The starting design was a 78-residue helical minibinder set against adenylate kinase from an unclassified member of the candidate division Zixibacteria. None of these binders was made or tested, so all structures and effects on binding are predictions.

Target sequence: MKLILIGPPGSGKGTQARLLSKKLKIPHISTGDILREVVKNKTQLGQEAQAYMEKGELVPDNVIIEIIKERVSRPDCEKGYIFDGFPRTLTQAQMLDKIFKEKNKELDLVIQFKISDESLTKRLSGRLICSKCGADYNLYFKPPRVGDICDRCGGKLLPRQDDKKNVVINRLKVFKNQTKPLVNYYQKQAKIKDIDADKKSENLNQELLQLIDAEVNPNGLPEKQSFPAESAEE

Starting binder: QEEEEEEEKRQKLIKKILGYVRMYDPGYEEEYLSFAKKMTYEELEEMESAILEAESDEEFDELLLYYSDYVLEFKKKQ

Co-folded model of the target and the binder:
């Protein structure tokens, strides 16, 4: 199962990627994973990428794609993987499709996390931070156990300011502009499915699992079982 | 002198973290630079370590918002 997750920051995409990785027993491959490979990797390719980053430069797509190609060739990727934060551009998506073609594999599903700008702004505006130890909380999807008290150290939790709303709005604008060609690309392949991300993490995860199961097993249990429980007859 | 060496070291780290930020999303660059220039070397080292530990784009996003809020709100009012 080869999955791509697309969604704005704060949509729950990263949380769901980790939950899916655990349940499906396939790696979650995030931008952070690739960054750690570049920083810690002693290979010529990793050192090349690191040289770009140390200059504050963008790592070229051809370097990134070779790192991805190596990562997905590892034994833990045999049953599939979940991309989170890659691809981000049309060029990267086309390069990724080349990798799939070279390996006689196919992308199974692209999941687009849909959430309104209003809900996303509210979710990100609900962030709290411990004034003492810096622990991070969110009133809506990572709340403290007791009011405005840090679970970790007992310090006071402080809300974030309105300047944060402007930053969030700008990030949403950048995200939408950058992902529009990517979404259109996968829509033309009929590989994209939308999910309503404005719900609790557990409910979202169950809906994601049902969506994925429907893609792998189209003759599953739609409502009342119309097939034998032991297997598909056809 | 030593102050110049410390400032050069700080600027080098700001630039290195910019490379990490661009790897996640070049669209975060302007936001990062707006607060990073006000961070001490120690704060930047903490941020670098946190970036390298982030396991999702959401964790990275929350980390950027945390340091932005810290610099622009808490330090400004100190």
């Amino acid at each position: 199962m080869k999955l791509i997750l697309i969604g704005p920051p704060g949509s729950g995409k990263g949380t769901q990627a980790r939950l899916l990785s655990k349940k499906l027993k396939i790696p979650h491959i995030s931008t952070g994973d690739i960054l750690r490979e570049v920083v810690k990797n002693k290979t010529q390719l990793g050192q090349e990428a690191q040289a770009y980053m140390e200059k504050g430069e963008l790592v070229p797509d051809n370097v990134i794609i070779e790192i991805i190609k190596e990562r997905v060739s590892r034994p833990d990727c045999e049953k599939g993987y979940i991309f989170d934060g890659f691809p981000r551009t049309l060029t990267q998506a086309q390069m990724l499709d080349k990798i799939f073609k070279e390996k006689n594999k196919e992308l199974d599903l692209v999941i687009q996390f849909k959430i309104s700008d209003e809900s996303l702004t509210k979710r990100l505006s609900g962030r709290l931070i411990c004034s003492k130890c810096g622990a991070d909380y969110n009133l809506y999807f990572k709340p403290p156990r007791v009011g405005d008290i840090c679970d970790r150290c007992g310090g006071k939790l402080l809300p974030r300011q309105d300047d944060k709303k402007n930053v969030v709005i700008n990030r949403l604008k950048v995200f939408k502009n950058q992902t529009k060609p990517l979404v259109n690309y996968y829509q033309k392949q009929a590989k994209i499915k939308d999910i309503d991300a404005d719900k609790k993490s557990e409910n979202l995860n169950q809906e994601l699992l049902q969506l994925i199961d429907a893609e792998v097993n189209p003759n599953g249990l739609p409502e009342k079982q119309s097939f034998p429980a032991e297997s598909a007859e056809e | 002198q030593e102050e110049e060496e410390e400032e050069e070291k700080r600027q080098k780290l700001i630039k290195k973290i910019l490379g990490y930020v661009r790897m996640y999303d070049p669209g975060y660059e302007e936001e990062y630079l707006s607060f990073a220039k006000k961070m001490t070397y120690e704060e930047l080292e903490e941020m670098e370590s946190a970036i390298l530990e982030a396991e999702s784009d959401e964790e990275f996003d929350e980390l950027l918002l945390y340091y932005s809020d810290y610099v622009l709100e808490f330090k400004k009012k100190q």

The binder's first helix laid Tyr20, Met23 and Tyr24 on a largely nonpolar target patch around Thr31, Leu35 and Met53. Its fourth helix pointed Glu58 into the target's glycine-rich loop, Gly10 to Gly14, while binder residues Tyr28, Glu31, Asp61 and Leu65 gathered around target Arg171. This design was the initial reference, the running best against which each mutant was judged.

Y20L+Y28F+K77L was predicted to weaken binding greatly. Binder Tyr20 had rested on target Leu35, Val39 and Met53, and Tyr28 on target Arg171, while Lys77 had no lasting contact. The mutant could not be placed reliably, so poorer packing by the smaller Leu20 is only a possible cause.

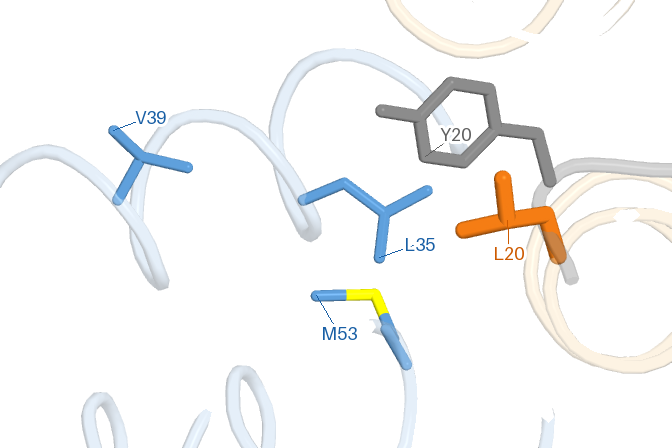
Y20L beside target Leu35, Val39 and Met53, with the old side chain gray, the new one orange and target residues blue. The close-ups each come from a single predicted structure, whose polar contacts are dashed; the text goes by what most predictions agree on, which may be fewer bonds.

G19L+A54Q+E55A was also predicted to bind far more weakly, again without a trustworthy pose. Binder Gly19 had grazed target Met53, Gly56 and Glu57, so leucine may not have fitted. The other edits altered a binder loop beside target Arg36 and could share the blame.

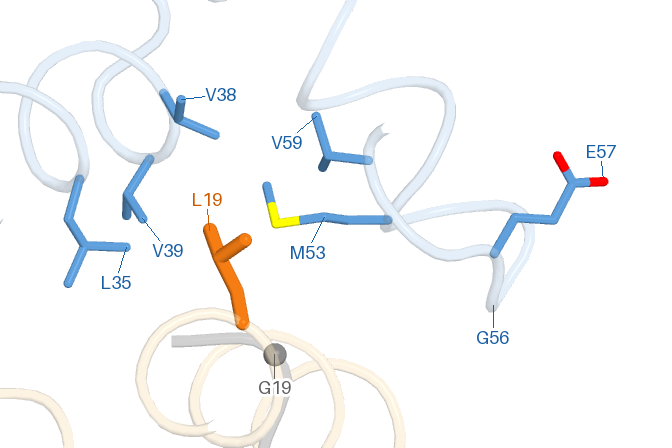
G19L among target Met53, Gly56 and Glu57.

R22G+E31L+F74Y was predicted to impair binding. The edits removed binder Arg22, which hydrogen-bonded to the backbone of target Gly56, and Glu31, which formed a salt bridge with target Arg171. Those losses are plausible causes, since Phe74 had no stable contact, but the mutant's placement was uncertain.

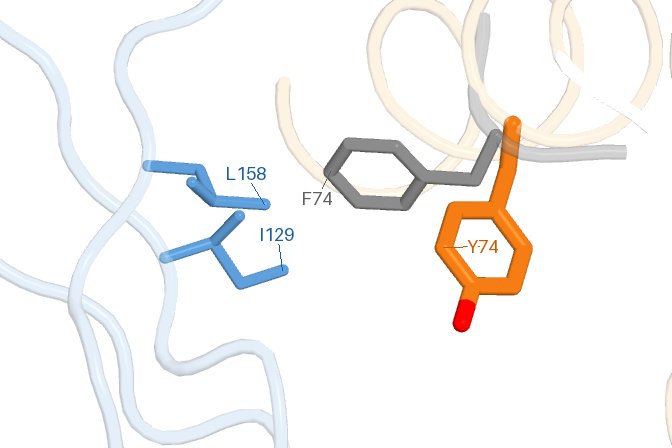
F74Y, overlaid on the reference pose, near target Ile129 and Leu158.

L18R+L65Y+D69Y left predicted binding about the same. Binder position 18 lost its contact with target Gly56, and position 69 traded a salt bridge with target Arg160 for packing against Ile129. The new Tyr65 lay against target Arg127 and Arg160, so aromatic packing may have offset the losses.

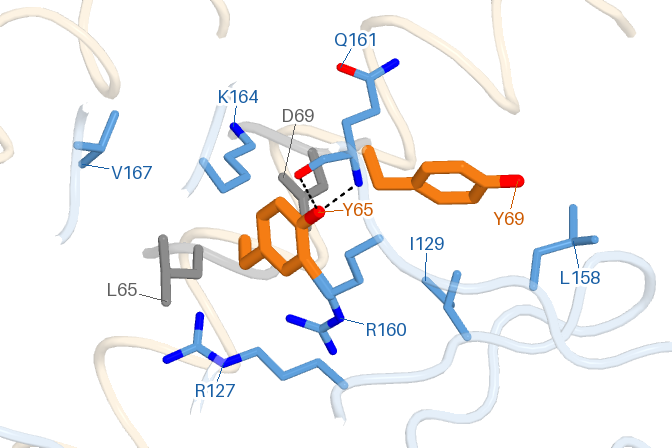
L65Y+D69Y with target Arg127, Ile129 and Arg160.

D61W+L64E likewise made little difference to predicted binding. Binder Trp61 gave up aspartate's salt bridge with target Arg171 but leaned on Pro9, Leu124 and Arg171. The binder's new Glu64 formed that bridge instead, apparently compensating.

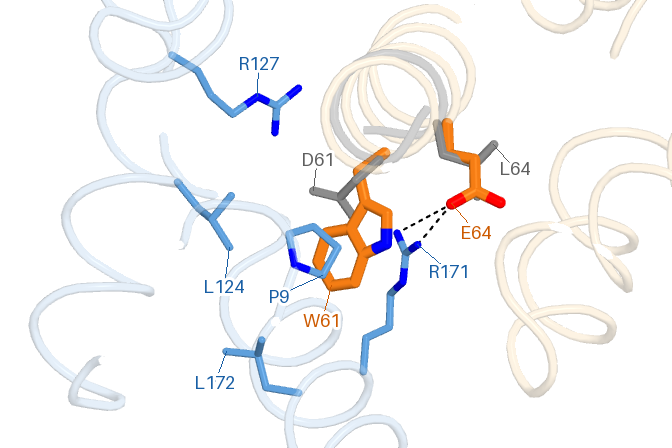
D61W+L64E with target Pro9, Leu124 and Arg171.

The mutant R22D+Y24G+F74V was predicted to bind more weakly. Binder Asp22 lacked arginine's hydrogen bond to target Gly56, and Gly24 had no side chain to cover target Thr31. Contacts with target Glu54 and Lys55 also disappeared, suggesting that part of the first helix had loosened.

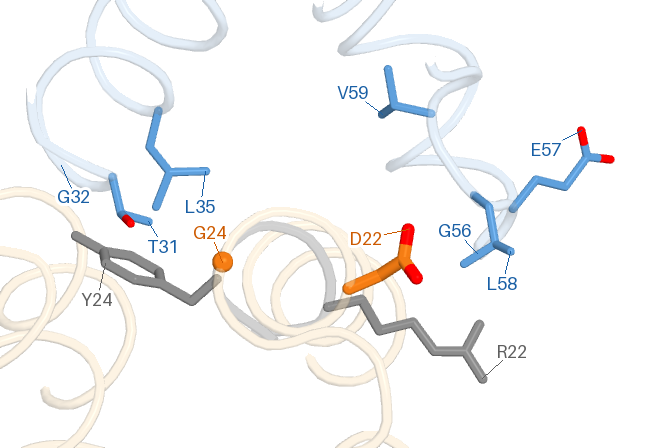
R22D+Y24G near target Thr31, Gly56 and Leu58.

E58R+L64K was predicted to impair binding severely, and no dependable pose emerged. Binder Glu58 had hydrogen-bonded along the backbone of the glycine-rich loop, whose amide groups suit a negative charge much better than an arginine. Lys64 may also have been repelled by nearby target Arg171.

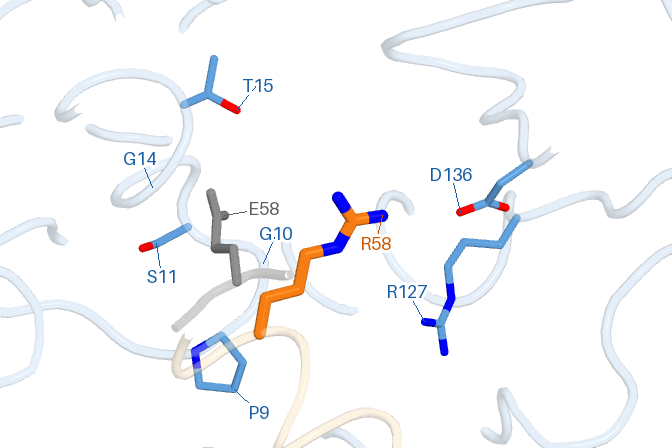
E58R beside target Gly10, Ser11 and Gly14.

With E59K+E62K, binding was predicted to weaken. Both glutamates had only brushed the target, near Arg18 and Arg127 respectively, where lysines may be less welcome. Binder Lys62 met target Phe141, but the pose moved and binder Tyr20 came away from target Leu35 and Val39.

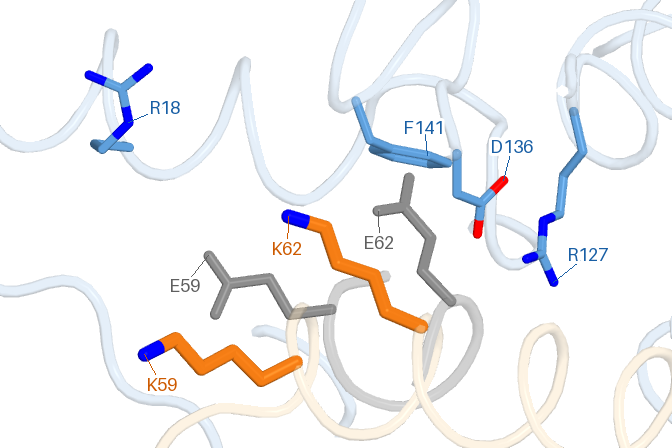
E59K+E62K near target Arg18, Arg127 and Phe141.

M23F+Y24L was predicted to strengthen binding and became the reference. Binder Phe23 kept methionine's contacts with target Ile34 and Leu35 and added Thr31, Met53 and Val59. Leu24 lost tyrosine's hydrogen bond to target Gly32 but gained packing against Leu35. Together, the edits probably filled this nonpolar patch more completely, and both were carried forward.

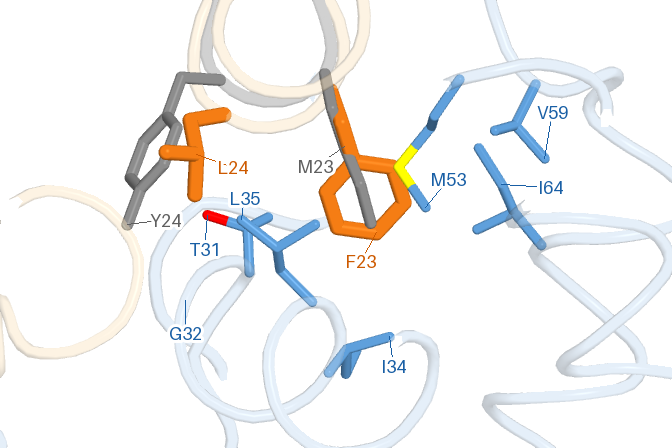
M23F+Y24L among target Thr31, Ile34, Leu35, Met53 and Val59.

Against this reference, K9A+R22K+D61E was predicted to bind much more weakly. Binder Lys22 preserved the hydrogen bond to target Gly56, position 61 moved from target Pro9 to Leu124 and Arg171, and position 9 stayed out of contact. Some packing was lost elsewhere and some gained, leaving the size of the drop unexplained.

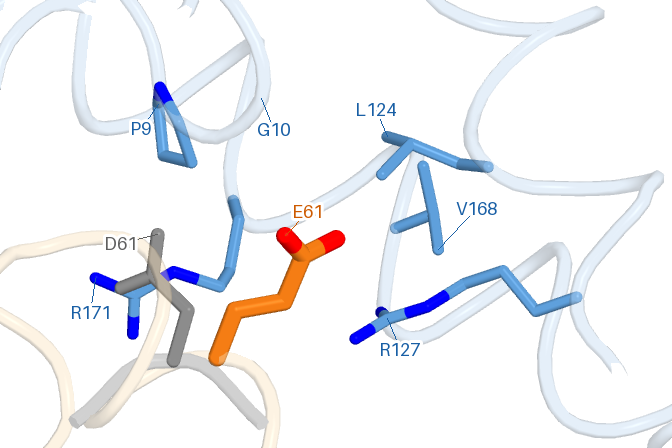
D61E with target Pro9, Leu124 and Arg171.

Predicted binding was essentially unchanged by G27S+E58D+L65M. The shorter binder Asp58 still reached the glycine-rich loop, bonding to target Gly10 instead of Gly12. Ser27 touched target Val174, and Met65 retained leucine's contacts with target Val167 and Val168, consistent with conservative swaps.

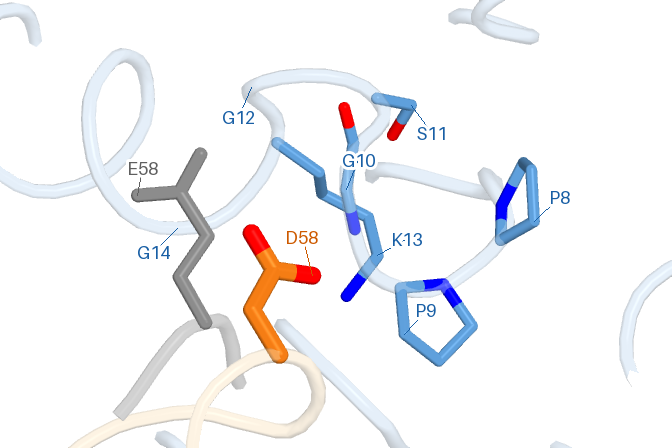
E58D beside target Gly10, Ser11 and Gly12.

E31K+E62D+S68D was predicted to weaken binding sharply. Reversing the charge at binder position 31 removed its salt bridge with target Arg171. Asp62 gained a bridge to target Arg127 but sat close to the negatively charged Asp136, and binder Asp68 found no lasting partner. The lost bridge and new repulsion may both have contributed.

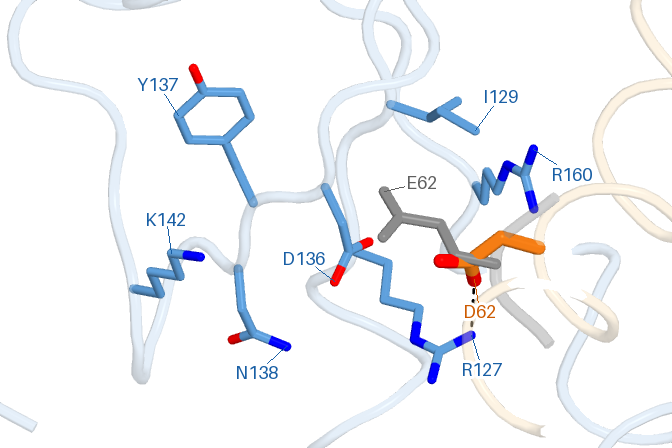
E62D near target Arg127 and Asp136.

L18S+L65E+Y66V was predicted to bind far more weakly too. Binder Ser18 left target Gly56, Val66 met target Ile129 instead of Asp136, and Glu65 exchanged packing against target Val167 and Val168 for salt bridges with Arg160 and Arg171. The binder repositioned, and its Asp57 lost a bridge to target Lys13. The new charge pairs apparently could not repay these losses.

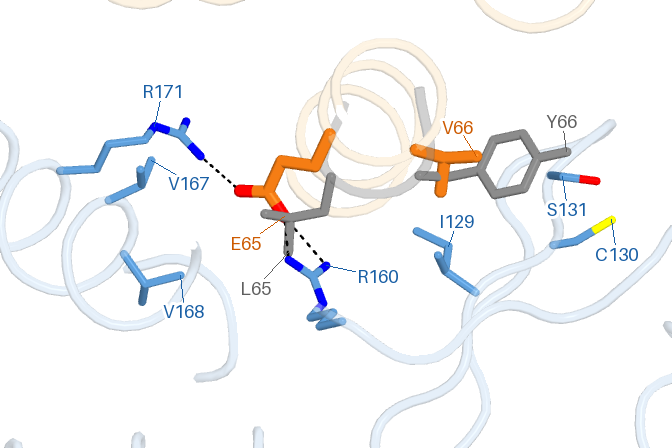
L65E+Y66V with target Ile129, Arg160, Val167 and Arg171.

The pair R22K+E58D was predicted to impair binding greatly. Binder Lys22 still bonded to target Gly56 and Asp58 bonded to target Gly14, but binder Leu18 and Glu31 lost their contacts with target Gly56 and Arg171. The contacts offer only a partial explanation. Suspicion falls on R22K, which had now appeared in two large setbacks, although never alone.

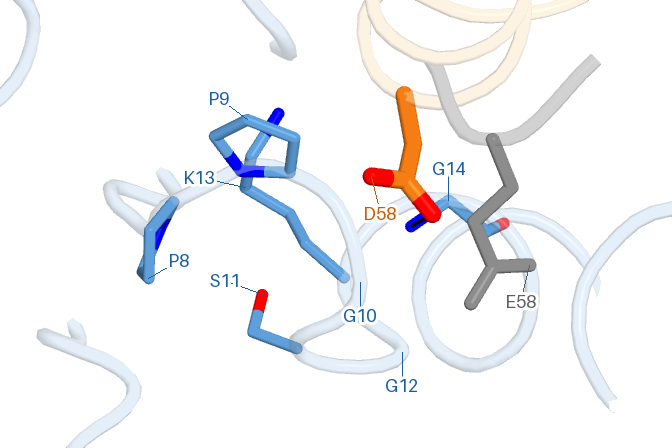
E58D beside target Gly12, Lys13 and Gly14.

K16E+L24F+D25W was predicted to bind much more weakly. Binder Glu16 put a negative charge beside target Glu54, a likely penalty. Phe24 kept leucine's contacts and added target Gly32, while Trp25 reached target Pro9, so extra contact did not guarantee a better prediction.

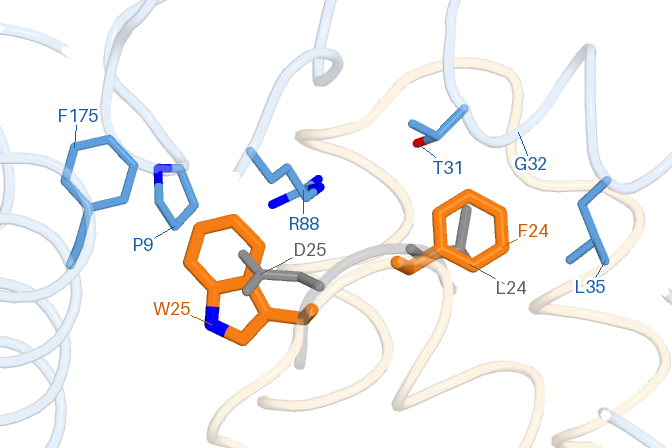
L24F+D25W near target Pro9, Thr31, Leu35 and Arg88.

E58D+D61Y+E62Y was predicted to bind more tightly, and all three edits joined the reference. Binder Glu62 had touched only target Phe141, whereas Tyr62 spread across Asp136, Tyr137, Asn138, Phe141 and Lys142, hydrogen-bonding to Asp136 and the Tyr137 backbone. Binder Tyr61 kept target Pro9 and added Phe141, Val168 and Arg171, while Asp58 bonded to target Gly10 and Gly12. Tyrosine's ring and hydroxyl probably suit this mix of polar and nonpolar surface, though no single edit can take the credit.

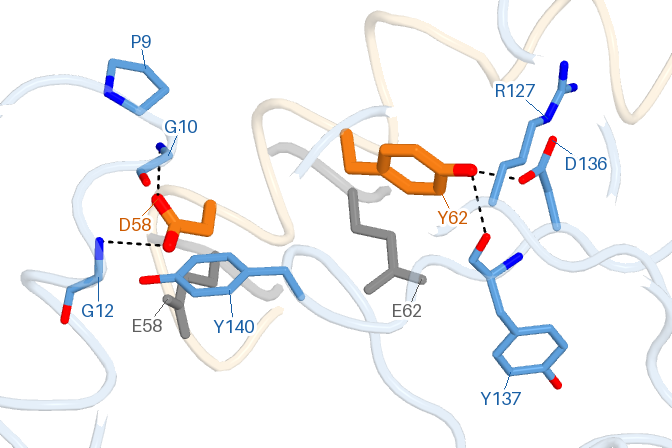
E58D+E62Y with target Gly10, Gly12, Asp136 and Tyr137.

G27S+Y67F had no appreciable effect on predicted binding and was not kept. Binder Ser27 lost glycine's backbone hydrogen bond to target Arg171, and Leu63 slipped off target Lys142, apparently at little cost. Neither side chain at binder position 67 engaged the target consistently.

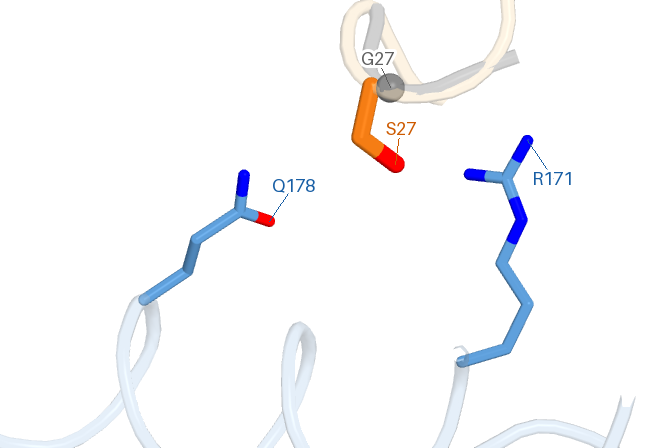
G27S near target Arg171 and Gln178.

The best design overall carried M23F+Y24L+E58D+D61Y+E62Y. It was predicted to bind far more tightly than the start, with a confidently modelled interface.

Final binder: QEEEEEEEKRQKLIKKILGYVRFLDPGYEEEYLSFAKKMTYEELEEMESAILEAESDDEFYYLLLYYSDYVLEFKKKQ

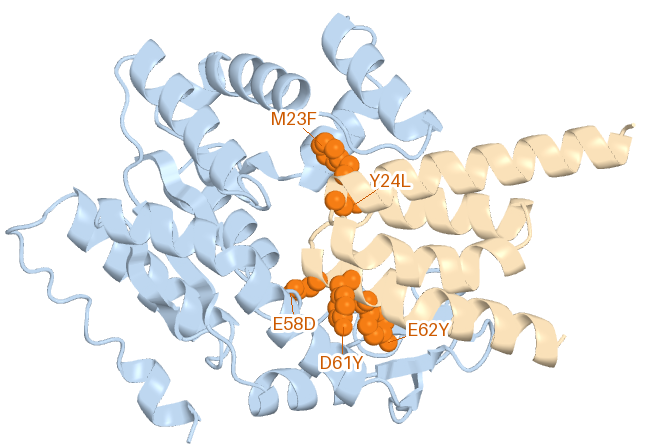
The final complex, with the target pale blue, the binder pale orange and the side chains that differ from the start as orange spheres.

The predictions favor a binder that fills two target surfaces. On the first helix, nonpolar Phe23 and Leu24 join Tyr20 around target Leu35 and Met53. On the fourth, Tyr61 and Tyr62 provide broad aromatic packing around target Phe141, with Tyr62 also hydrogen-bonding to target Asp136. Binder position 58 suits an acid, aspartate or glutamate, facing the glycine-rich loop, and position 65 suits a sizeable uncharged side chain.

They also favor keeping binder Arg22 and Glu31, since every mutant that replaced either was predicted to bind more weakly, even with lysine at 22. Likely things to avoid in the binder are bulk at 19, glycine at 24, positive charge at 58, and acids that crowd target Glu54 or Asp136. Because the edits always came in groups, each preference remains an inference.